# Fitting an antibody Fv to a helix and loop site on a TetR family regulator

The site on the target, a TetR family transcriptional regulator C-terminal domain-containing protein from Nocardia, posed a problem of mixed chemistry. Hydrophobic side chains lay among arginines and aspartates, and a helix gave way to a loop with exposed backbone. A binder had to cover the nonpolar surface while compensating the polar groups for the water it displaced.

Target sequence: MRERYRIGVEGFSASLRDMRDAGRLPAHVDPAAAAVTLFALADGLQSRWLIDPSFDMTAQLERYRGNLIR

Starting Fv sequence: VH: EVQLQQSGAELVRPGASVKLSCKASGYTFTGHYMHWVKQTPVHGLEWIGAINPYDGYTVYNQKFKGKATLTADISSTTAYMELRSLTSEDSAVYFCISFDDDGTEEYWGQGTTLTVSS VL: DIVMTQSPSSLAVSAGEKVTLSCKSSQSLFLSFFDINALAWYQQKPGLSPTLLIYWASTRASGVPDRFTGSGSGTDFTLTITSVQAEDLAVYYCKQEKGRSTFGGGTKLEIK

In silico complex, binder last:
């Protein structure tokens, strides 16, 4: 679990750094902070899903991810 | 409406430096990166680099490191590109590029023609 | 650096014809975390600044006519103009936006 989390955060942070290096991030977005926030959101949504399995946590994660780029 | 107004044409001698400007209006200057692009008949469009006016972070095409320096002045909403040690290969049209507030529209300045001639 | 190769370098067609412009990258432009391909197309009419036509490989920029269609993924991309009009006379560039951006060499489109 901790290794999958660490790999996921590092992968997303690297992708955001690539977007920053293309000048395609909003000016206020910090790649490392955004990656940590996404995975914290995912943890929170999973806890909600355990309470209500009909909850669409994938849709919420995709919405947040979409707001990080153009 | 977003406008990027670039400084006028420059005629300069080899070995000199020049500082080109791009005055932005119609959007939050610190909200988006400002990009710079070079255009020549031989090479077409070449991306030079970009600056984040919010914190000054810069990224450069490796080809233009040491040639170009990007800066921004928040108080005047103006981005600058300095080109140093000019040669005839630096003769080109240079564009600045940014975006509207929500990032869905891309805007190009009108271009600045630089001629390096002895 | 990601090398962008466009073909053909130039072409001339009659008004109303369909044209397909090719753009190939030396590395995949797919961003898996965002499910997009970081490829844009630009149009530059004579004497004017370039304008954005297509971003994320297939999304038309605002105000771009439906006759312009971007497609492809990974390393192979195309711009299709389904019924070329006289005002489409331009040079068309692709640009990768996966990292430090690079442009293709351009395709010059002429109308006979």
């Amino acid at each position: 679990m901790r290794e999958r989390y660490r790999i996921g955060v590092e992968g997303f942070s690297a992708s955001l750094r690539d977007m920053r290096d293309a000048g395609r991030l909003p000016a206020h977005v910090d790649p490392a902070a955004a990656a940590v926030t996404l995975f914290a959101l995912a943890d929170g949504l999973q806890s909600r899903w355990l309470i209500d399995p009909s909850f669409d946590m994938t849709a919420q994660l995709e919405r947040y991810r979409g707001n990080l780029i153009r | 409406e977003v406008q990027l107004q670039q400084s006028g044409a420059e005629l300069v001698r080899p070995g000199a430096s020049v500082k080109l400007s791009c005055k932005a209006s119609g959007y939050t200057f610190t909200g988006h990166y400002m990009h710079w692009v070079k255009q020549t008949p031989v090479h077409g469009l070449e991306w030079i680099g970009a600056i984040n006016p919010y914190d000054g972070y810069t990224v450069y095409n490796q080809k233009f490191k040491g040639k170009a320096t990007l800066t921004a002045d928040i108080s005047s909403t103006t981005a600058y590109m300095e080109l140093r040690s000019l040669t005839s290969e630096d003769s080109a049209v240079y564009f600045c590029i940014s975006f509207d507030d929500d990032g869905t529209e891309e805007y190009w300045g009108q271009g600045t023609t630089l001629t390096v001639s002895s | 650096d990601i090398v962008m190769t466009q073909s053909p370098s130039s072409l001339a067609v009659s008004a109303g014809e369909k044209v397909t412009l090719s753009c190939k990258s030396s590395q995949s432009l797919f961003l898996s975390f965002f499910d997009i391909n970081a490829l844009a197309w630009y149009q530059q009419k004579p004497g004017l600044s370039p304008t954005l036509l297509i971003y994320w490989a297939s999304t038309r920029a605002s105000g771009v006519p439906d006759r312009f269609t971007g497609s492809g993924s990974g390393t192979d991309f195309t711009l299709t103009i389904t019924s070329v009009q006289a005002e489409d006379l331009a040079v068309y560039y692709c640009k990768q936006e996966k990292g430090r951006s690079t442009f293709g060499g351009g395709t010059k489109l002429e109308i006979k």

All effects on binding described here came from computed structures, and none from laboratory measurement. Binder residues are marked VH or VL, and numbering is sequential along each chain. Each variant was made from, and compared with, the best design so far.

## 1. VL F33V and S101T

Together, VL F33V and S101T were predicted to impair binding severely. In CDR-L1, F33 had packed against target G11, F12 and S15 and made a backbone hydrogen bond to target R65, whereas S101 in CDR-L3 only grazed target A22. The variant could not be placed reliably. Loss of aromatic surface was a plausible cause, although neither mutation was isolated.

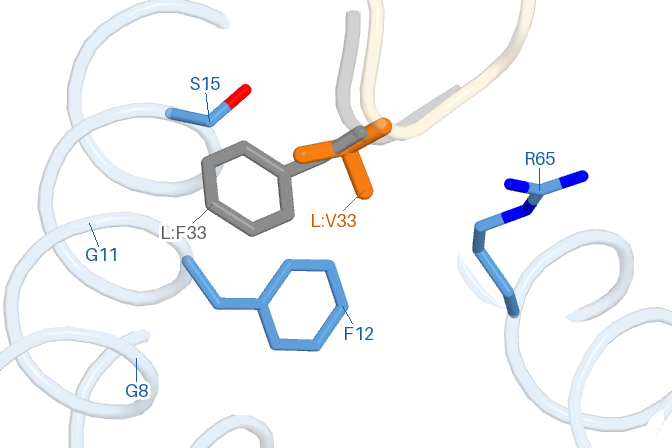
VL F33V overlaid on the earlier pose near target G11, F12, S15 and R65, with the old side chain gray, the new one orange and target residues blue. Only one of the repeated predictions is pictured each time, with dashes for its possible hydrogen bonds; some don't hold up in repeat predictions, and the text doesn't count them.

## 2. VH Y33L and VL E97K

Combining VH Y33L with VL E97K gave a far poorer predicted binder. Y33 in CDR-H1 had rested on target G23, and E97 in CDR-L3 had formed a salt bridge with target R24. No dependable pose emerged. Lysine would turn that attraction into repulsion, though losing the tyrosine may also have mattered.

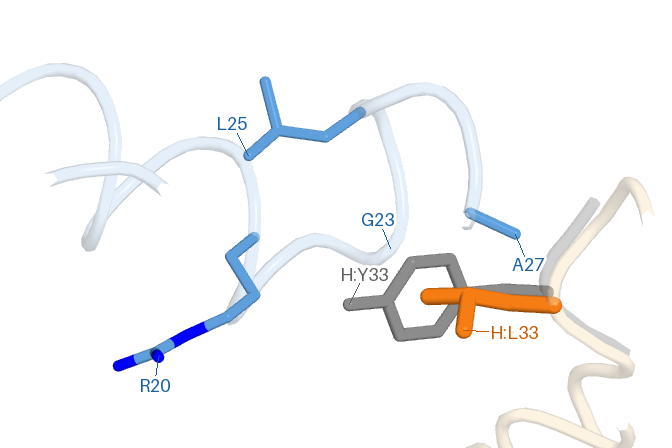
VH Y33L overlaid on the earlier pose, with target R20, G23, L25 and A27.

## 3. VL R100L and S101Q

Computed binding fell sharply with VL R100L and S101Q. The original CDR-L3 residues had only brushed target D21 and A22, respectively, yet the variant had no well-defined placement. Such light contacts did not explain so large a loss.

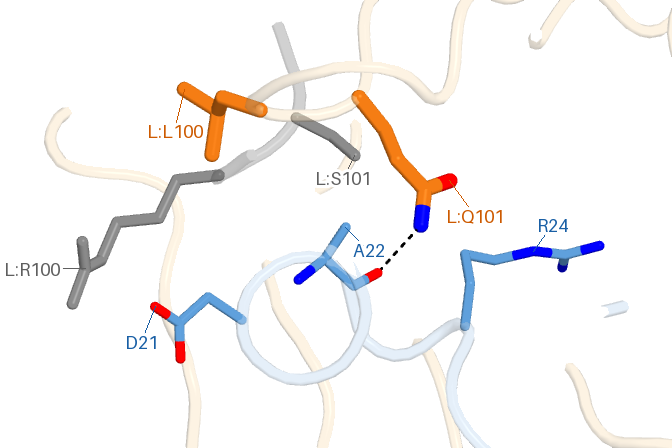
VL R100L and S101Q beside target D21, A22 and R24.

## 4. VH Y33D

VH Y33D alone was expected to hurt binding greatly. The tyrosine had covered target G23, and its replacement left the pose uncertain. Because glycine exposes backbone on which a flat ring can lie, a short, charged aspartate was probably a poor substitute.

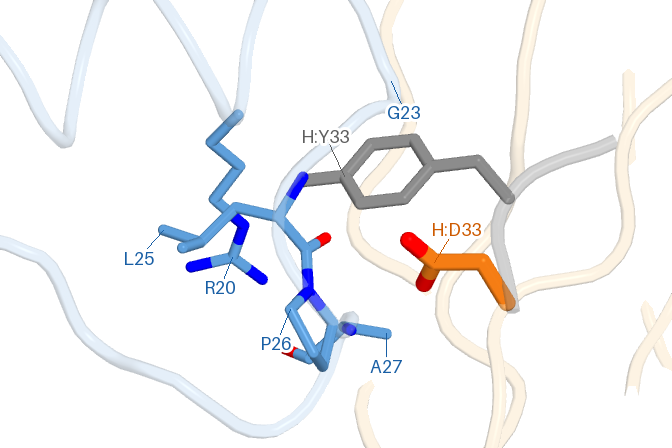
VH Y33D with target G23 and nearby R20, L25, P26 and A27.

## 5. VL K98R

The CDR-L3 mutation VL K98R was predicted to improve binding and was carried forward. Arginine, like lysine, made only marginal contact with target D18 and M19, but VL I36 now packed against target I69. Since the charge was conserved, the benefit may have come from a small adjustment of the interface around the broader guanidinium group.

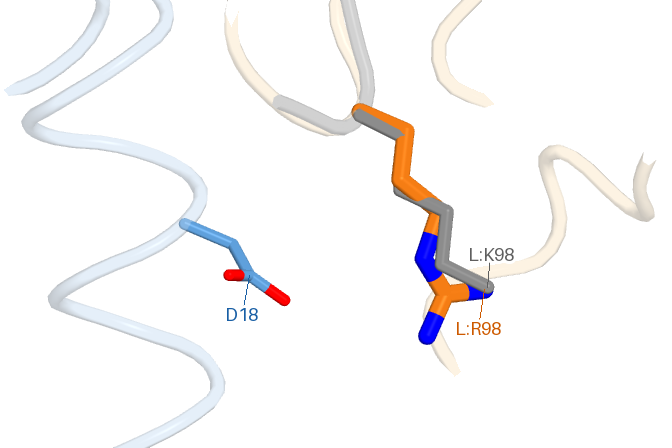
VL K98R beside target D18.

## 6. VH N52V and Y57E

With VH N52V and Y57E in CDR-H2, the modelled interaction became much weaker. VH N52 had hydrogen bonded to the backbone of target A27, and VH Y57 to target R20 and D21. The variant found no convincing pose. Valine has no side-chain hydrogen bonding group, and glutamate would bring negative charge near target D21, so either could have been responsible.

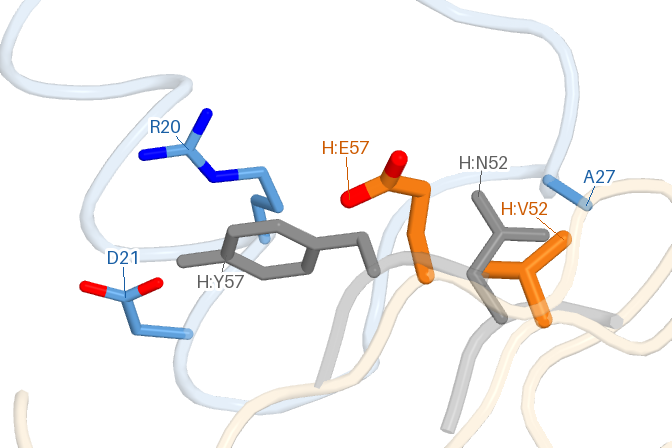
VH N52V and Y57E overlaid on the earlier pose, with target R20, D21 and A27.

## 7. VH H32N and VL R98K

Pairing VH H32N with the reversion VL R98K left computed binding about the same, and neither was kept. In CDR-H1, asparagine replaced a glancing contact with target A27 by a hydrogen bond to target R70. The restored lysine had no steady contact, and VL I36 lost its packing against target I69. The gain and loss may have cancelled.

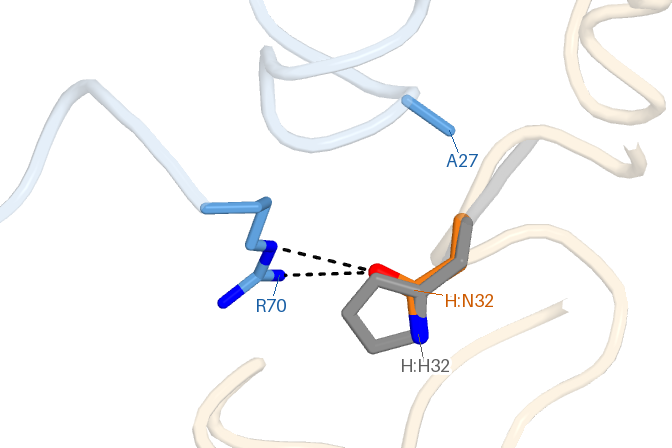
VH H32N with target A27 and R70.

## 8. VL F33D

On its own, VL F33D produced a poorer predicted binder. Aspartate preserved the packing against target F12 and S15 and the backbone hydrogen bond to target R65, and added a hydrogen bond to target S15, but no longer reached target G11. In this background, the polar contact apparently did not repay the loss of the ring.

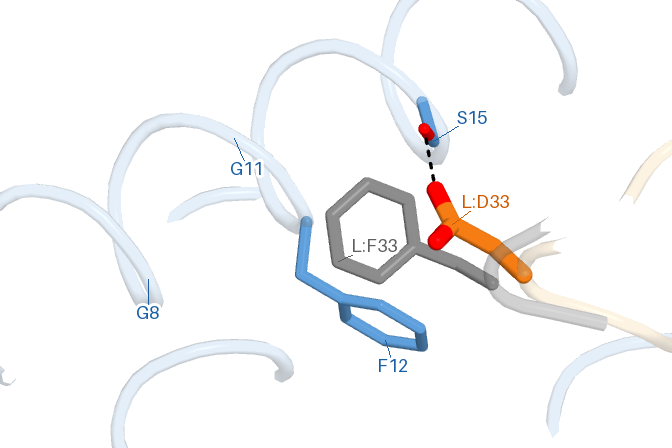
VL F33D beside target G8, G11, F12 and S15.

## 9. VH Y33H and Y54E

A large fall in computed binding followed VH Y33H and Y54E. The tyrosines, in CDR-H1 and CDR-H2, had lain against target G23 and H28, respectively, and no reliable pose remained without them. Histidine may have been too small or polar to cover the glycine, but its effect could not be separated from that of the glutamate.

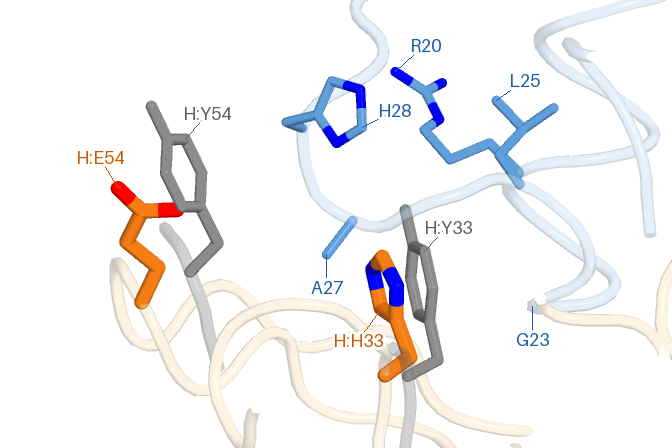
VH Y33H and Y54E overlaid on the earlier pose, with target G23, A27 and H28.

## 10. VH Y54R and F99Q

VH Y54R and F99Q strengthened the modelled interaction, and this variant became the best design so far. VH R54 packed against target A27 as well as H28. In CDR-H3, glutamine hydrogen bonded to target R24, which phenylalanine had scarcely touched. VL R100 gained packing and a salt bridge with target D21, and VL F34 reached target M19, while the VH Y57 bond to target D21 and the VL I36 contact with target I69 disappeared. An amide plausibly suited the target arginine better than a nonpolar ring, but credit belonged to the pair.

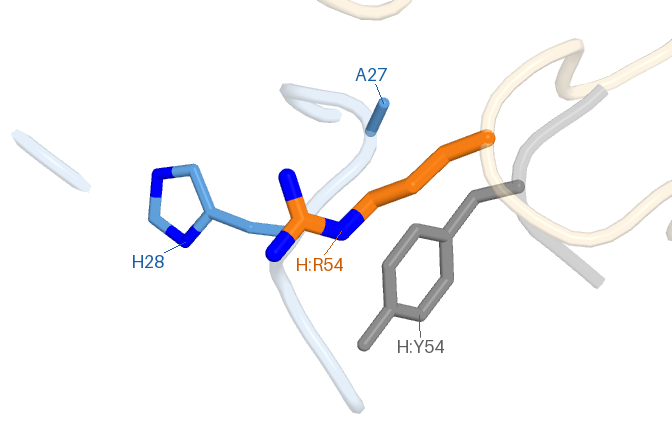
VH Y54R beside target A27 and H28.

## 11. VL I36L and R100S

The variant carrying VL I36L and R100S was a much poorer predicted binder. Serine lost the packing and salt bridge that arginine had made with target D21, while the CDR-L1 mutation merely traded a faint contact with target M19 for one with target I69. The missing charge pair seemed the likelier cause.

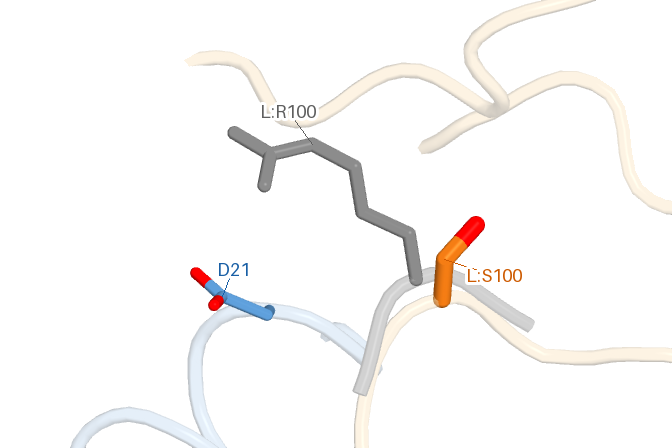
VL R100S beside target D21.

## 12. VL L31I and F33D

Computed binding went up with VL L31I and F33D, and both CDR-L1 mutations were retained. Isoleucine kept the packing against target M19. Aspartate packed against target F12 and S15 and hydrogen bonded to the serine, but gave up the contacts with target G11 and R65; VL F34 also lost contact with target S15. The contacts did not explain the contrast with variant 8. The aspartate's effect may have depended on the neighbouring isoleucine or on the VH mutations acquired since.

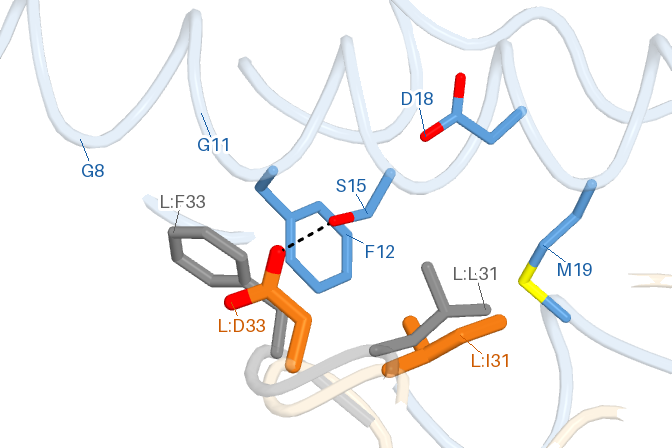
VL L31I and F33D with target G11, F12, S15, D18 and M19.

## 13. VH G103L and E105R

Introducing VH G103L and E105R into CDR-H3 was predicted to impair binding greatly. Leucine packed against target P26 and R70, where glycine had only skimmed the latter, and VH position 105 had no steady contact before or after. Hydrogen bonds from VH H35 to the target G23 backbone and from VH Q99 to target R24 were lost, as was VL I31 packing against target M19. Added bulk or reversed charge may have displaced these contacts.

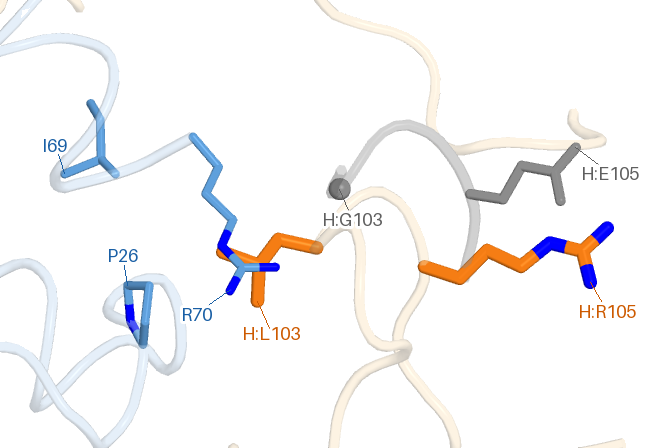
VH G103L and E105R with target P26, I69 and R70.

## 14. VH H32N and G103L

The modelled interaction weakened when VH H32N accompanied G103L. Leucine again packed against target P26 and R70, while asparagine only grazed target A27, without the hydrogen bond of variant 7. VH Y57 regained its bond to target D21, but VL E97 lost a salt bridge with target R70, and VL I31 and R100 ceased packing against target M19 and D21, respectively. Both leucine variants thus gained local contact and lost established ones, suggesting that glycine's small size or flexibility was useful.

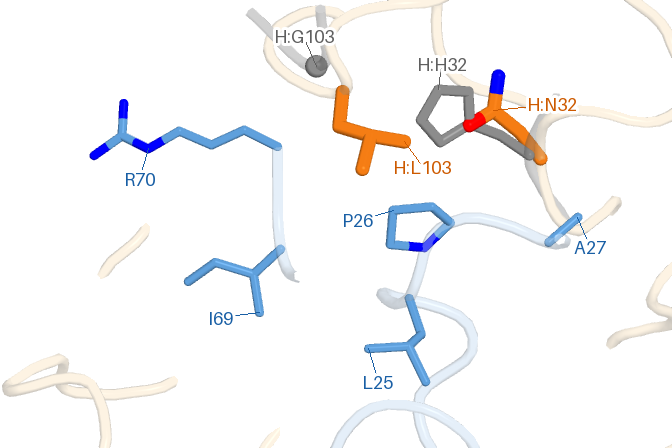
VH H32N and G103L with target P26, A27 and R70.

## 15. VH Y33G

VH Y33G sent computed binding steeply down. Removing the side chain that had covered target G23 left no trustworthy pose. Because glycine adds no charge, this suggested that loss of the tyrosine itself could also account for variant 4.

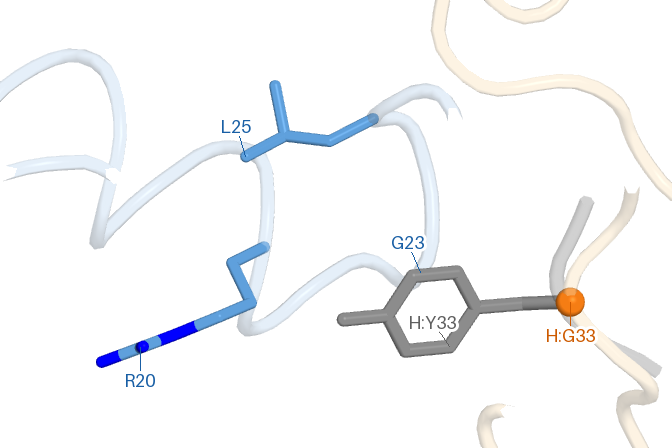
VH Y33G overlaid on the earlier pose, with target R20, G23 and L25.

## 16. VL D33E and R100Y

VL D33E with R100Y was expected to hurt binding severely. The aspartate had contacted target F12 and S15, and the arginine had packed against target D21; the variant could not be positioned with confidence. Glutamate may have been too long for the hydrogen bond to target S15, or tyrosine a poor partner for the acidic target D21.

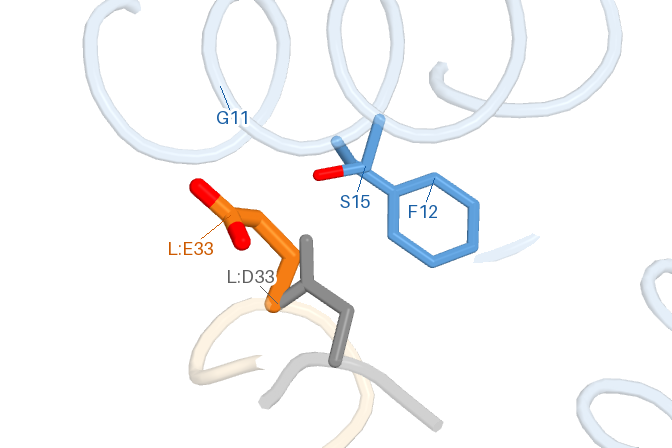
VL D33E beside target G11, F12 and S15.

## The resulting design and the preferences of the site

The best design overall was variant 12, which carried VH Y54R and F99Q with VL L31I, F33D and K98R. It was a far better predicted binder than the starting Fv, although its interface was modelled with only moderate confidence.

Final sequence: VH: EVQLQQSGAELVRPGASVKLSCKASGYTFTGHYMHWVKQTPVHGLEWIGAINPRDGYTVYNQKFKGKATLTADISSTTAYMELRSLTSEDSAVYFCISQDDDGTEEYWGQGTTLTVSS VL: DIVMTQSPSSLAVSAGEKVTLSCKSSQSLFISDFDINALAWYQQKPGLSPTLLIYWASTRASGVPDRFTGSGSGTDFTLTITSVQAEDLAVYYCKQERGRSTFGGGTKLEIK

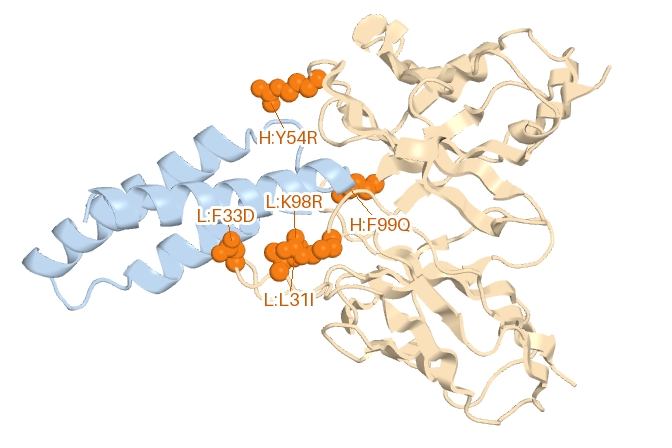
The final complex, with the target pale blue, the binder pale orange and side chains that differ from the start as orange spheres.

Along the target loop, the predictions favored a tyrosine at VH 33 over target G23, the best-supported requirement because two single mutations isolated it. Polar side chains at VH H35 and N52 bonded to the loop backbone, and VH Y57 to target R20. The hydrophobic patch was met by aliphatic VL I31 at target M19, aromatic VL F34 at target F12, L16 and I69, and VL W56 at target I69, although these two aromatics were never varied.

Around the charged residues, the predictions favored complementary partners. Target R24 was served by VL E97, VH E106 and VH Q99, the last introduced together with VH R54. Arginines suited VL 98, which ultimately formed a salt bridge with target D18, and VL 100, beside target D21. Every variant replacing VL R100 was a far poorer predicted binder, though each carried a second mutation. Aspartate at VL 33 was favored only in the later background, alongside VL I31.

The predictions argued against replacing VH Y33 and, on the evidence of paired mutations, against reversing the charge at VL 97, placing acids at VH 54 or 57, or adding bulk at VH 103.